# Design review: a nanobody against methionine sulfoxide reductase MsrB

Target, bacterial peptide methionine sulfoxide reductase MsrB: MADDKTLTDAEWRERLSPEQYHVLREAGTERAFTGKYDKHYDAGEYYCAGCGAKLFASDAKYNSGCGWPAFTKPAEGEAVTEHRDTSFGMVRTEVVCSNCDGHLGHVFPDGPPDAGGMRYCINSASLSFEPDDTSGDDAD

Starting nanobody: QLQLVESGGGLVQAGGSLRLSCTASGSTSYMGWFRQGPGKEREFVAVIDSDIGTLYYVDSVKGRFTISRDNAKNTLYLQMNSLKSEDTAVYYCAAQPQGDDMLWYWGKGTRVTVSS

Predicted starting complex, target first:
């Protein structure tokens, strides 16, 4: 794929499904409880569906009960970038992929206190999952 | 700003039924029920997407609980049948007034106790 920060909107529309484009490029939010990774806890890693950058690992994923995939931290500190978002008269912190600037979701300070107190609330449509182990199953 | 008032909780024998109600003070796009059992984290029970009418349930309540909504009264219902002791919890009404915010506004909860 071409360099992700230089793609045009038309090129993103060709690369992404309509649902992925709505989330990653239009800063949309998938409907609660509908995302394929909402109840997904298999061991592995989550990558940006737009550019393939590693964003989260399964060991940081937890059940927040809110209807979107929730993580206590990114895989690496620089994997995501946080921006202040004042839409709808509220102050929220947007989370984007640092590599392609795709919208992922938001981060809130209501996460588990013993894991740092943060909840990265991430759209399934912004992610792709790759299992950690069983290389025989993943040899394709 | 958005106010949610639950009612209908109480003590019930296992196998029994209860109906919970929740009245919202304003327009909502999602409404749902969550619950928190003793010593447990809050968990999803059921949600209704008002825009498309789609219903979602946690697997443990499928076939026993029915979520419904009366838009004219701005009231959400949860019909709970075949109750089990593990359904004992504080049940919270929750709603998203503007849709895609990833935040829920919560009611104060109504207690359901299922005795065996």
């Amino acid at each position: 794929m071409a360099d992700d920060k230089t793609l045009t909107d038309a090129e993103w529309r060709e690369r992404l499904s309509p649902e992925q484009y709505h989330v990653l490029r239009e800063a949309g939010t998938e409907r609660a409880f509908t995302g394929k990774y909402d109840k997904h806890y298999d061991a592995g890693e989550y990558y940006c569906a737009g550019c393939g950058a590693k964003l989260f690992a399964s060991d940081a994923k937890y059940n927040s009960g809110c209807g979107w995939p929730a993580f206590t931290k990114p895989a690496e500190g620089e994997a995501v970038t946080e921006h202040r978002d004042t839409s709808f008269g509220m102050v929220r912190t947007e989370v984007v992929c640092s590599n392609c600037d795709g919208h992922l979701g938001h981060v809130f300070p209501d996460g588990p206190p013993d894991a740092g107190g943060m909840r990265y609330c991430i759209n399934s449509a912004s992610l792709s999952f790759e299992p950690d182990d069983t290389s025989g199953d993943d040899a394709d | 700003q958005l106010q949610l008032v639950e009612s209908g909780g109480g003590l019930v024998q296992a196998g029994g039924s209860l109906r919970l109600s929740c009245t919202a003070s304003g327009s909502t796009s999602y409404m749902g029920w969550f619950r928190q059992g003793p010593g447990k984290e809050r968990e999803f029970v059921a949600v209704i997407d008002s825009d498309i009418g789609t219903l979602y349930y946690v697997d443990s309540v499928k076939g026993r609980f029915t979520i419904s909504r009366d838009n004219a009264k701005n009231t959400l219902y949860l019909q709970m049948n075949s109750l089990k002791s593990e359904d004992t919890a504080v049940y919270y009404c929750a709603a998203q007034p503007q849709g895609d915010d990833m935040l829920w506004y919560w009611g104060k909860g109504t207690r359901v106790t299922v005795s065996s």

The site on the target combined a loop carrying T29, R31, A32 and F33, further loops bearing C66, W68, F88 and M90, and strands contributing R92, G105, H106, F108, R119, C121 and I122. Numbering is sequential along each chain and follows no antibody scheme. All structures and binding effects were computed, and none was tested experimentally. Each trial was built on, and compared with, the best design up to that point, called the template.

## CDR3 and its supporting residues

Trial 1 changed D to L at position 100 and L to Y at position 103, and the variant was predicted to be a better binder than the starting template. D100 had rested against target T29 with a backbone hydrogen bond, whereas L100 lay against target M90 and R92. Y103 kept the leucine's contact with target F108 and also reached M90. Covering that hydrophobic methionine may have helped, though neither change was isolated. Both were carried forward.

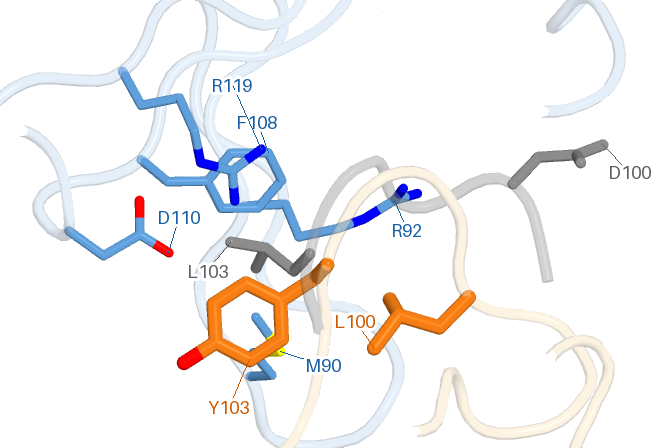
D to L at position 100 and L to Y at position 103 near target M90, R92 and F108, with the old binder laid onto the new pose, old side chains gray, new ones orange and target residues blue. Here and below, any dashes link polar atoms that lie close in one sampled model; the text goes by what most predictions agree on, which may be fewer bonds.

Trial 2, Y to F at position 30 with M to E at position 102, was dropped for far worse predicted binding. In the template, Y30 hydrogen-bonded to the backbone of target A32, and M102 sat among target T29, W68, G105, F108, C121, I122 and N123. The variant could not be placed reliably. Burying a charge in that largely hydrophobic pocket was a plausible cost, as was losing the tyrosine hydroxyl.

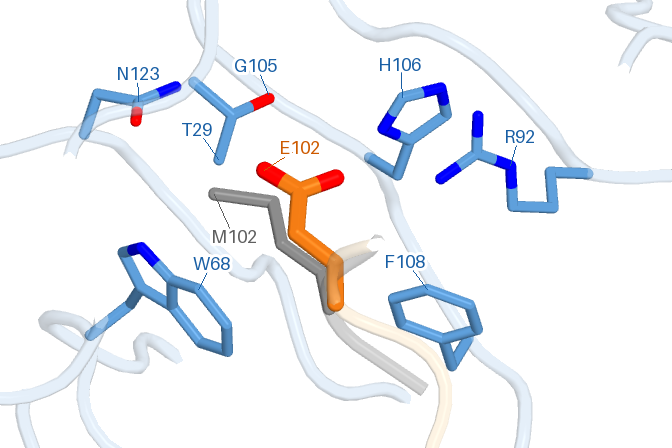
M to E at position 102, with target W68, H106 and F108.

Trial 3, Y to F at position 103, brought essentially no change in predicted binding. F103 still met target F108 but no longer M90, suggesting that the hydroxyl and the extra contact mattered little. The template kept Y103.

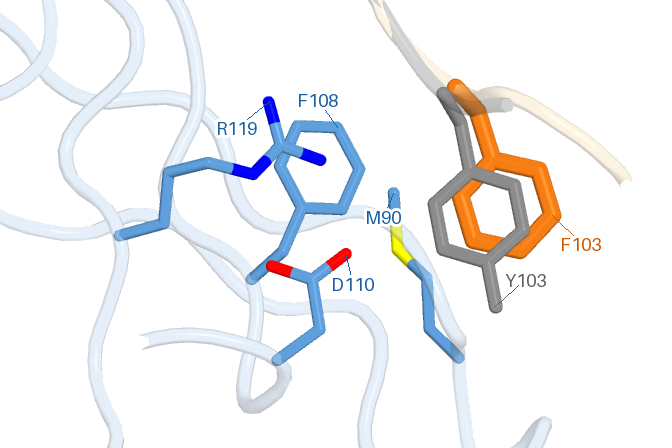
Y to F at position 103, with target M90 and F108.

Trial 4 evaluated M to W at position 102, and the prediction was strongly unfavorable. Methionine had occupied the pocket while its backbone hydrogen-bonded to target R119. No trustworthy pose emerged for the variant, so it is only an inference that the rigid indole suited this space less well than a flexible thioether.

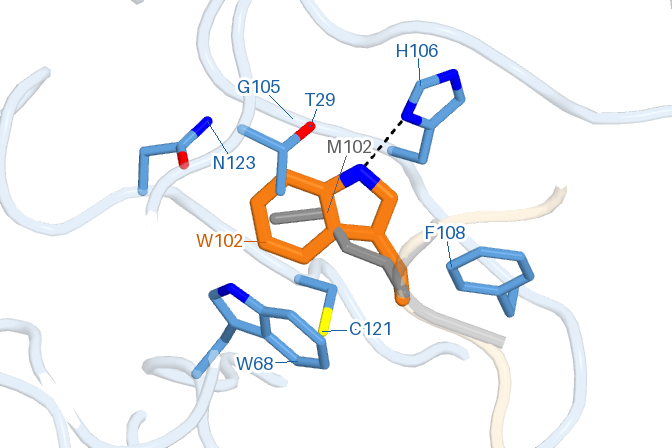
M to W at position 102, with target W68, F108 and C121.

Trial 5, V to L at position 47 and M to V at position 102 in the binder, greatly weakened modelled binding. V47 had touched target F33, but the variant's placement was too uncertain to reveal new contacts. A short, branched valine may have underfilled the methionine pocket, and leucine may have fitted poorly beside F33.

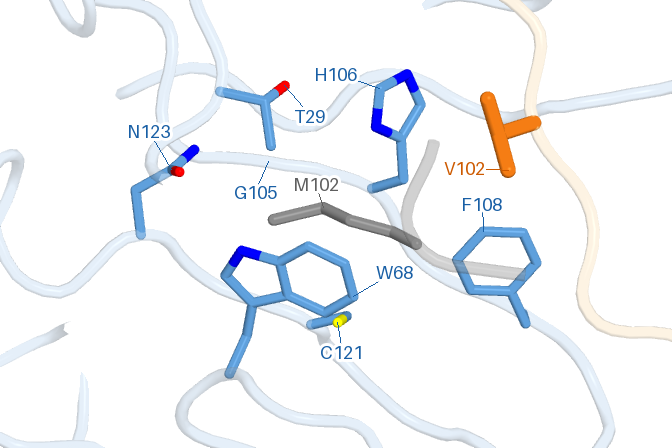
M to V at position 102 near target W68, F108 and C121, with the variant laid onto the earlier design's pose.

## Around target R31, A32 and W68

Trial 6 changed Y to L at position 30, giving a predicted worse binder than the template. The tyrosine's packing and hydrogen bond at target A32 disappeared, and leucine found no lasting partner. Binder Q96 also lost touch with target W68. Leucine probably lacked the reach and polar tip that this loop favored.

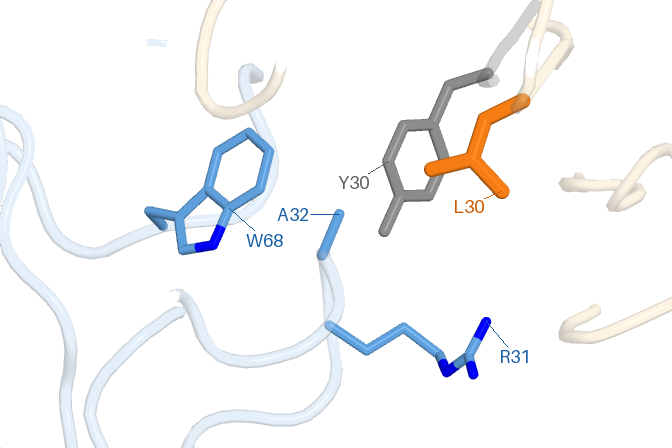
Y to L at position 30, with target R31, A32 and W68.

Trial 7 combined Y to L at position 30, I to T at position 52 and Q to I at position 96, and was kept as the new template for its better predicted binding. L30 touched target A32 without the hydrogen bond. T52 and I96 retained their predecessors' partners, target R31 and W68 respectively, and binder D101 gained contact with W68. Since L30 alone had fared worse, the benefit probably involved one or both of the other changes, perhaps through nonpolar isoleucine meeting the indole.

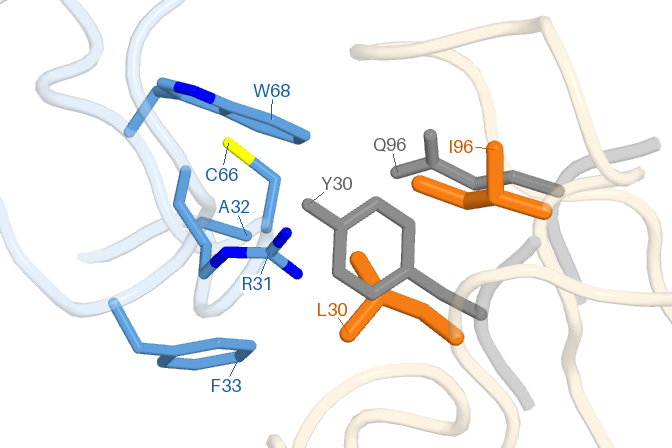
Y to L at position 30 and Q to I at position 96, with target R31, A32 and W68.

Trial 8, L to Y at position 30, produced a better binder in the model. Where leucine had only touched target A32, tyrosine hydrogen-bonded to its backbone and to R31, and lay against R31, A32 and W68. Binder D51 took over from T52 in packing against R31. This single change suggested that trial 7 had improved despite its leucine. Y30 joined T52 and I96 in the template.

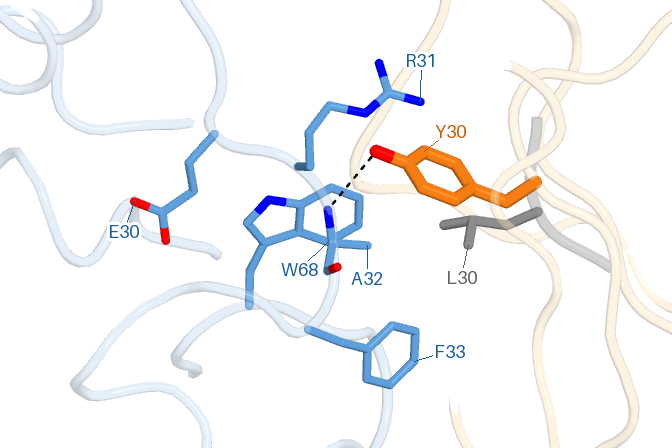
L to Y at position 30, with target R31, A32 and W68.

## Target C66 and the neighboring pocket

Trial 9 assessed D to F at position 51, G to D at position 99 and W to F at position 104, and the computed effect was highly unfavorable. F51 gave up a salt bridge and only grazed target R31. G99 had brushed target F88, while D99 held no stable contact. F104 stayed on target C66 but lost the tryptophan's hydrogen bond to that backbone and its contact with F33. The pose shifted, and binder Y30 lost its bond to R31 and contact with W68. The missing polar anchors probably contributed, but no single change could be blamed.

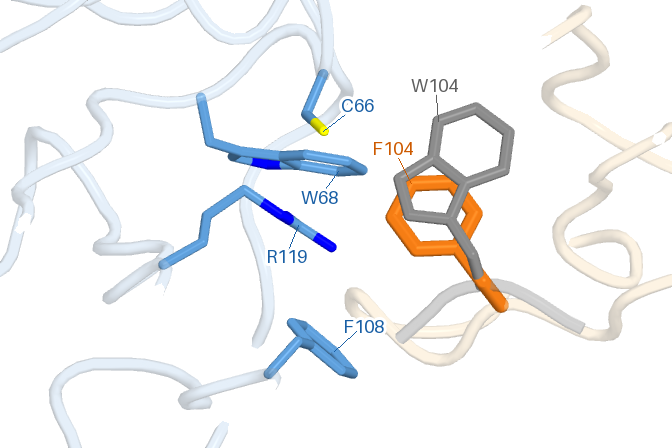
W to F at position 104 near target C66 and W68, with the old binder laid onto the new pose.

Trial 10, M to W at position 102 in the updated template, weakened predicted binding. W102 kept the methionine's partners, added target H106 and N123, and hydrogen-bonded to H106. However, binder D101 lost its salt bridge and backbone hydrogen bond to target R92, and binder Y103 left target M90. The larger ring apparently fitted at its neighbors' expense, and M102 stayed.

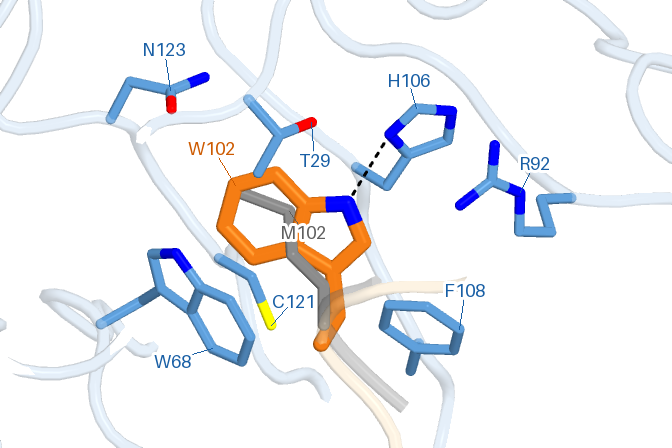
M to W at position 102, with target W68, R92, H106 and F108.

## The target's T29 to F33 loop and the interface rim

Trial 11 changed Y to V at position 30 and V to F at position 47, and the variant was expected to bind far worse than the template. V30 kept none of the tyrosine's contacts, while F47 remained on target F33. Binder F34 replaced Y56 against that ring, Y56 moved to target T34, and L100 gained target R92. Binder D51 and D101 lost packing on target R31 and W68 respectively. Losing the tyrosine network was a likely cost, possibly compounded by bulk at position 47.

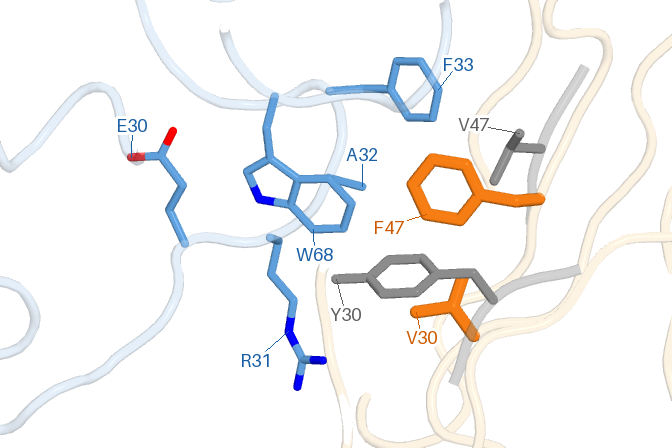
Y to V at position 30 and V to F at position 47, with target R31, A32, F33 and W68.

Trial 12, V to M at position 47 with G to Y at position 99, was discarded because modelled binding was much worse. M47 still met target F33, Y99 settled against F88, and binder L100 gained target R92, while binder D51 lost packing on R31. These contacts did not explain so large a decline.

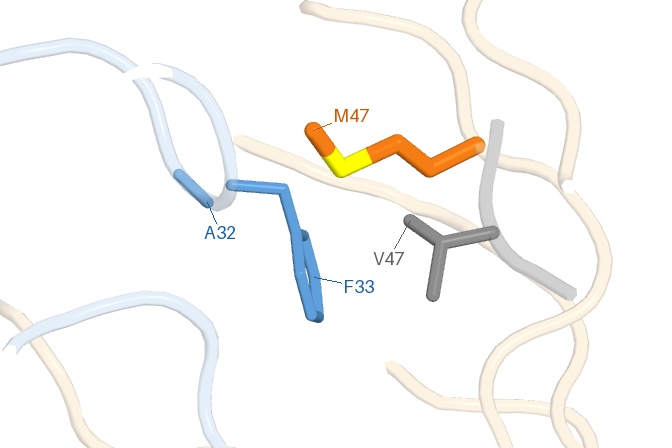
V to M at position 47, with target A32 and F33.

Trial 13, D to T at position 51, made no appreciable difference to predicted binding. A hydrogen bond to target R31 replaced the salt bridge and packing, so a neutral polar partner seemed sufficient here. The template kept D51.

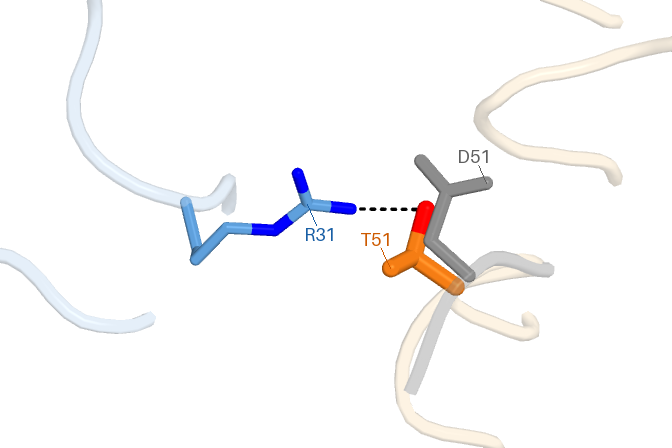
D to T at position 51, with target R31.

Trial 14 examined S to W at position 29 and D to Y at position 101, and the predicted effect was very unfavorable. S29 had skimmed target R31, and W29 found no consistent partner. Y101 still touched target T29 but lost the aspartate's hydrogen bonds to T29 and R92, its salt bridge with R92 and its contact with W68. Binder Y30 also disengaged from target R31 and W68. The lost aspartate network was a plausible cause, though the changes were not separated.

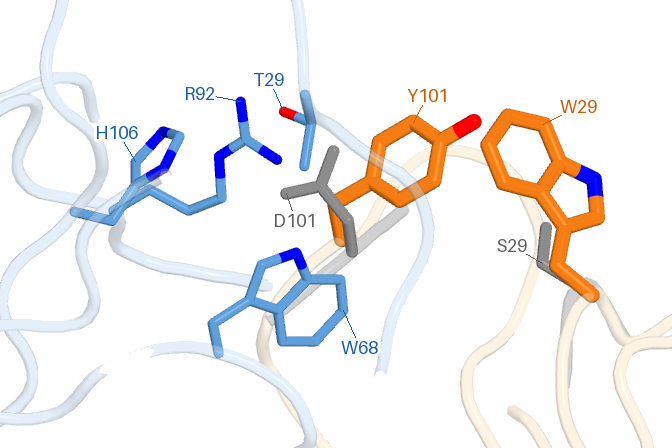
D to Y at position 101 and S to W at position 29, with target T29, W68 and R92.

Trial 15, Y to S at position 56 in the binder, reduced computed binding strength. Tyrosine had leaned on target F33, which serine scarcely reached, probably leaving that hydrophobic ring less covered.

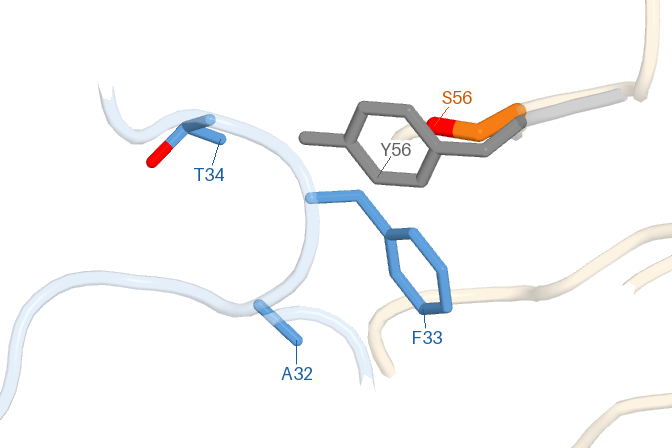
Y to S at position 56, with target A32, F33 and T34.

Trial 16 changed Q to E at position 98, and the variant was predicted to bind about as well as the template. Neither side chain engaged the target consistently, which may explain why the added charge was tolerated. Q98 remained.

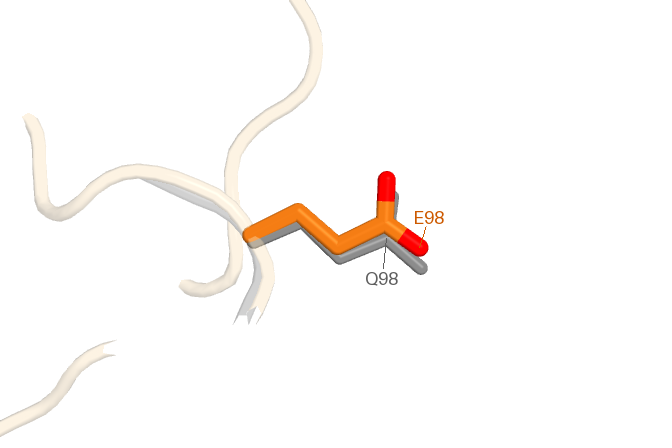
Q to E at position 98, with no target residue close enough to be drawn.

## The whole interface

The best design came from trial 8 and differed from the start by T52, I96, L100 and Y103. It was predicted to bind far better than the start, with a confidently modelled interface.

Final nanobody: QLQLVESGGGLVQAGGSLRLSCTASGSTSYMGWFRQGPGKEREFVAVIDSDTGTLYYVDSVKGRFTISRDNAKNTLYLQMNSLKSEDTAVYYCAAIPQGLDMYWYWGKGTRVTVSS

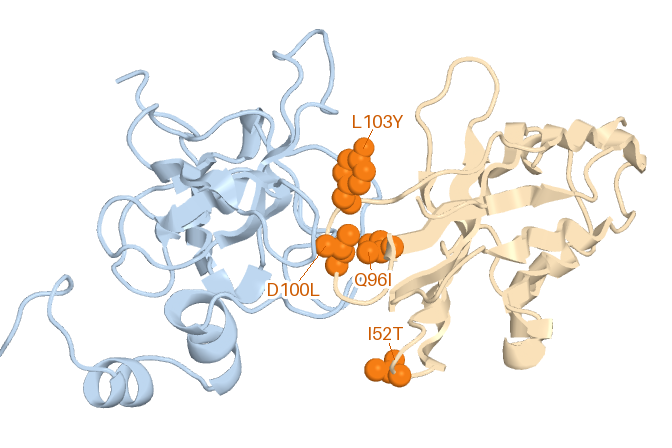
The whole final complex, with the target pale blue, the binder pale orange and side chains that differ from the start as orange spheres.

The predictions favored a flexible methionine at binder position 102, in the pocket lined by target W68, F108 and C121, and a tyrosine at position 30, whose ring and hydroxyl engaged target R31 and A32. The preferred design also had an aspartate at 101 paired with target R92, a tryptophan at 104 bonded to the backbone of target C66, and binder F44, V47 and Y56 around target F33. Binder I96 and L100 supplied nonpolar surface to target W68 and to F88 and M90 respectively, although neither was tested alone. Tyrosine or phenylalanine served at 103, aspartate or threonine at 51, and glutamine or glutamate at 98.

The predictions argued against tryptophan at 102, leucine at 30 and serine at 56. Other replacements at 30 and 102, larger residues at 47, and replacements of G99, D101 or W104 also warrant caution, though they appeared only in combinations. Added contacts did not ensure better predicted binding, particularly when neighboring polar bonds were lost.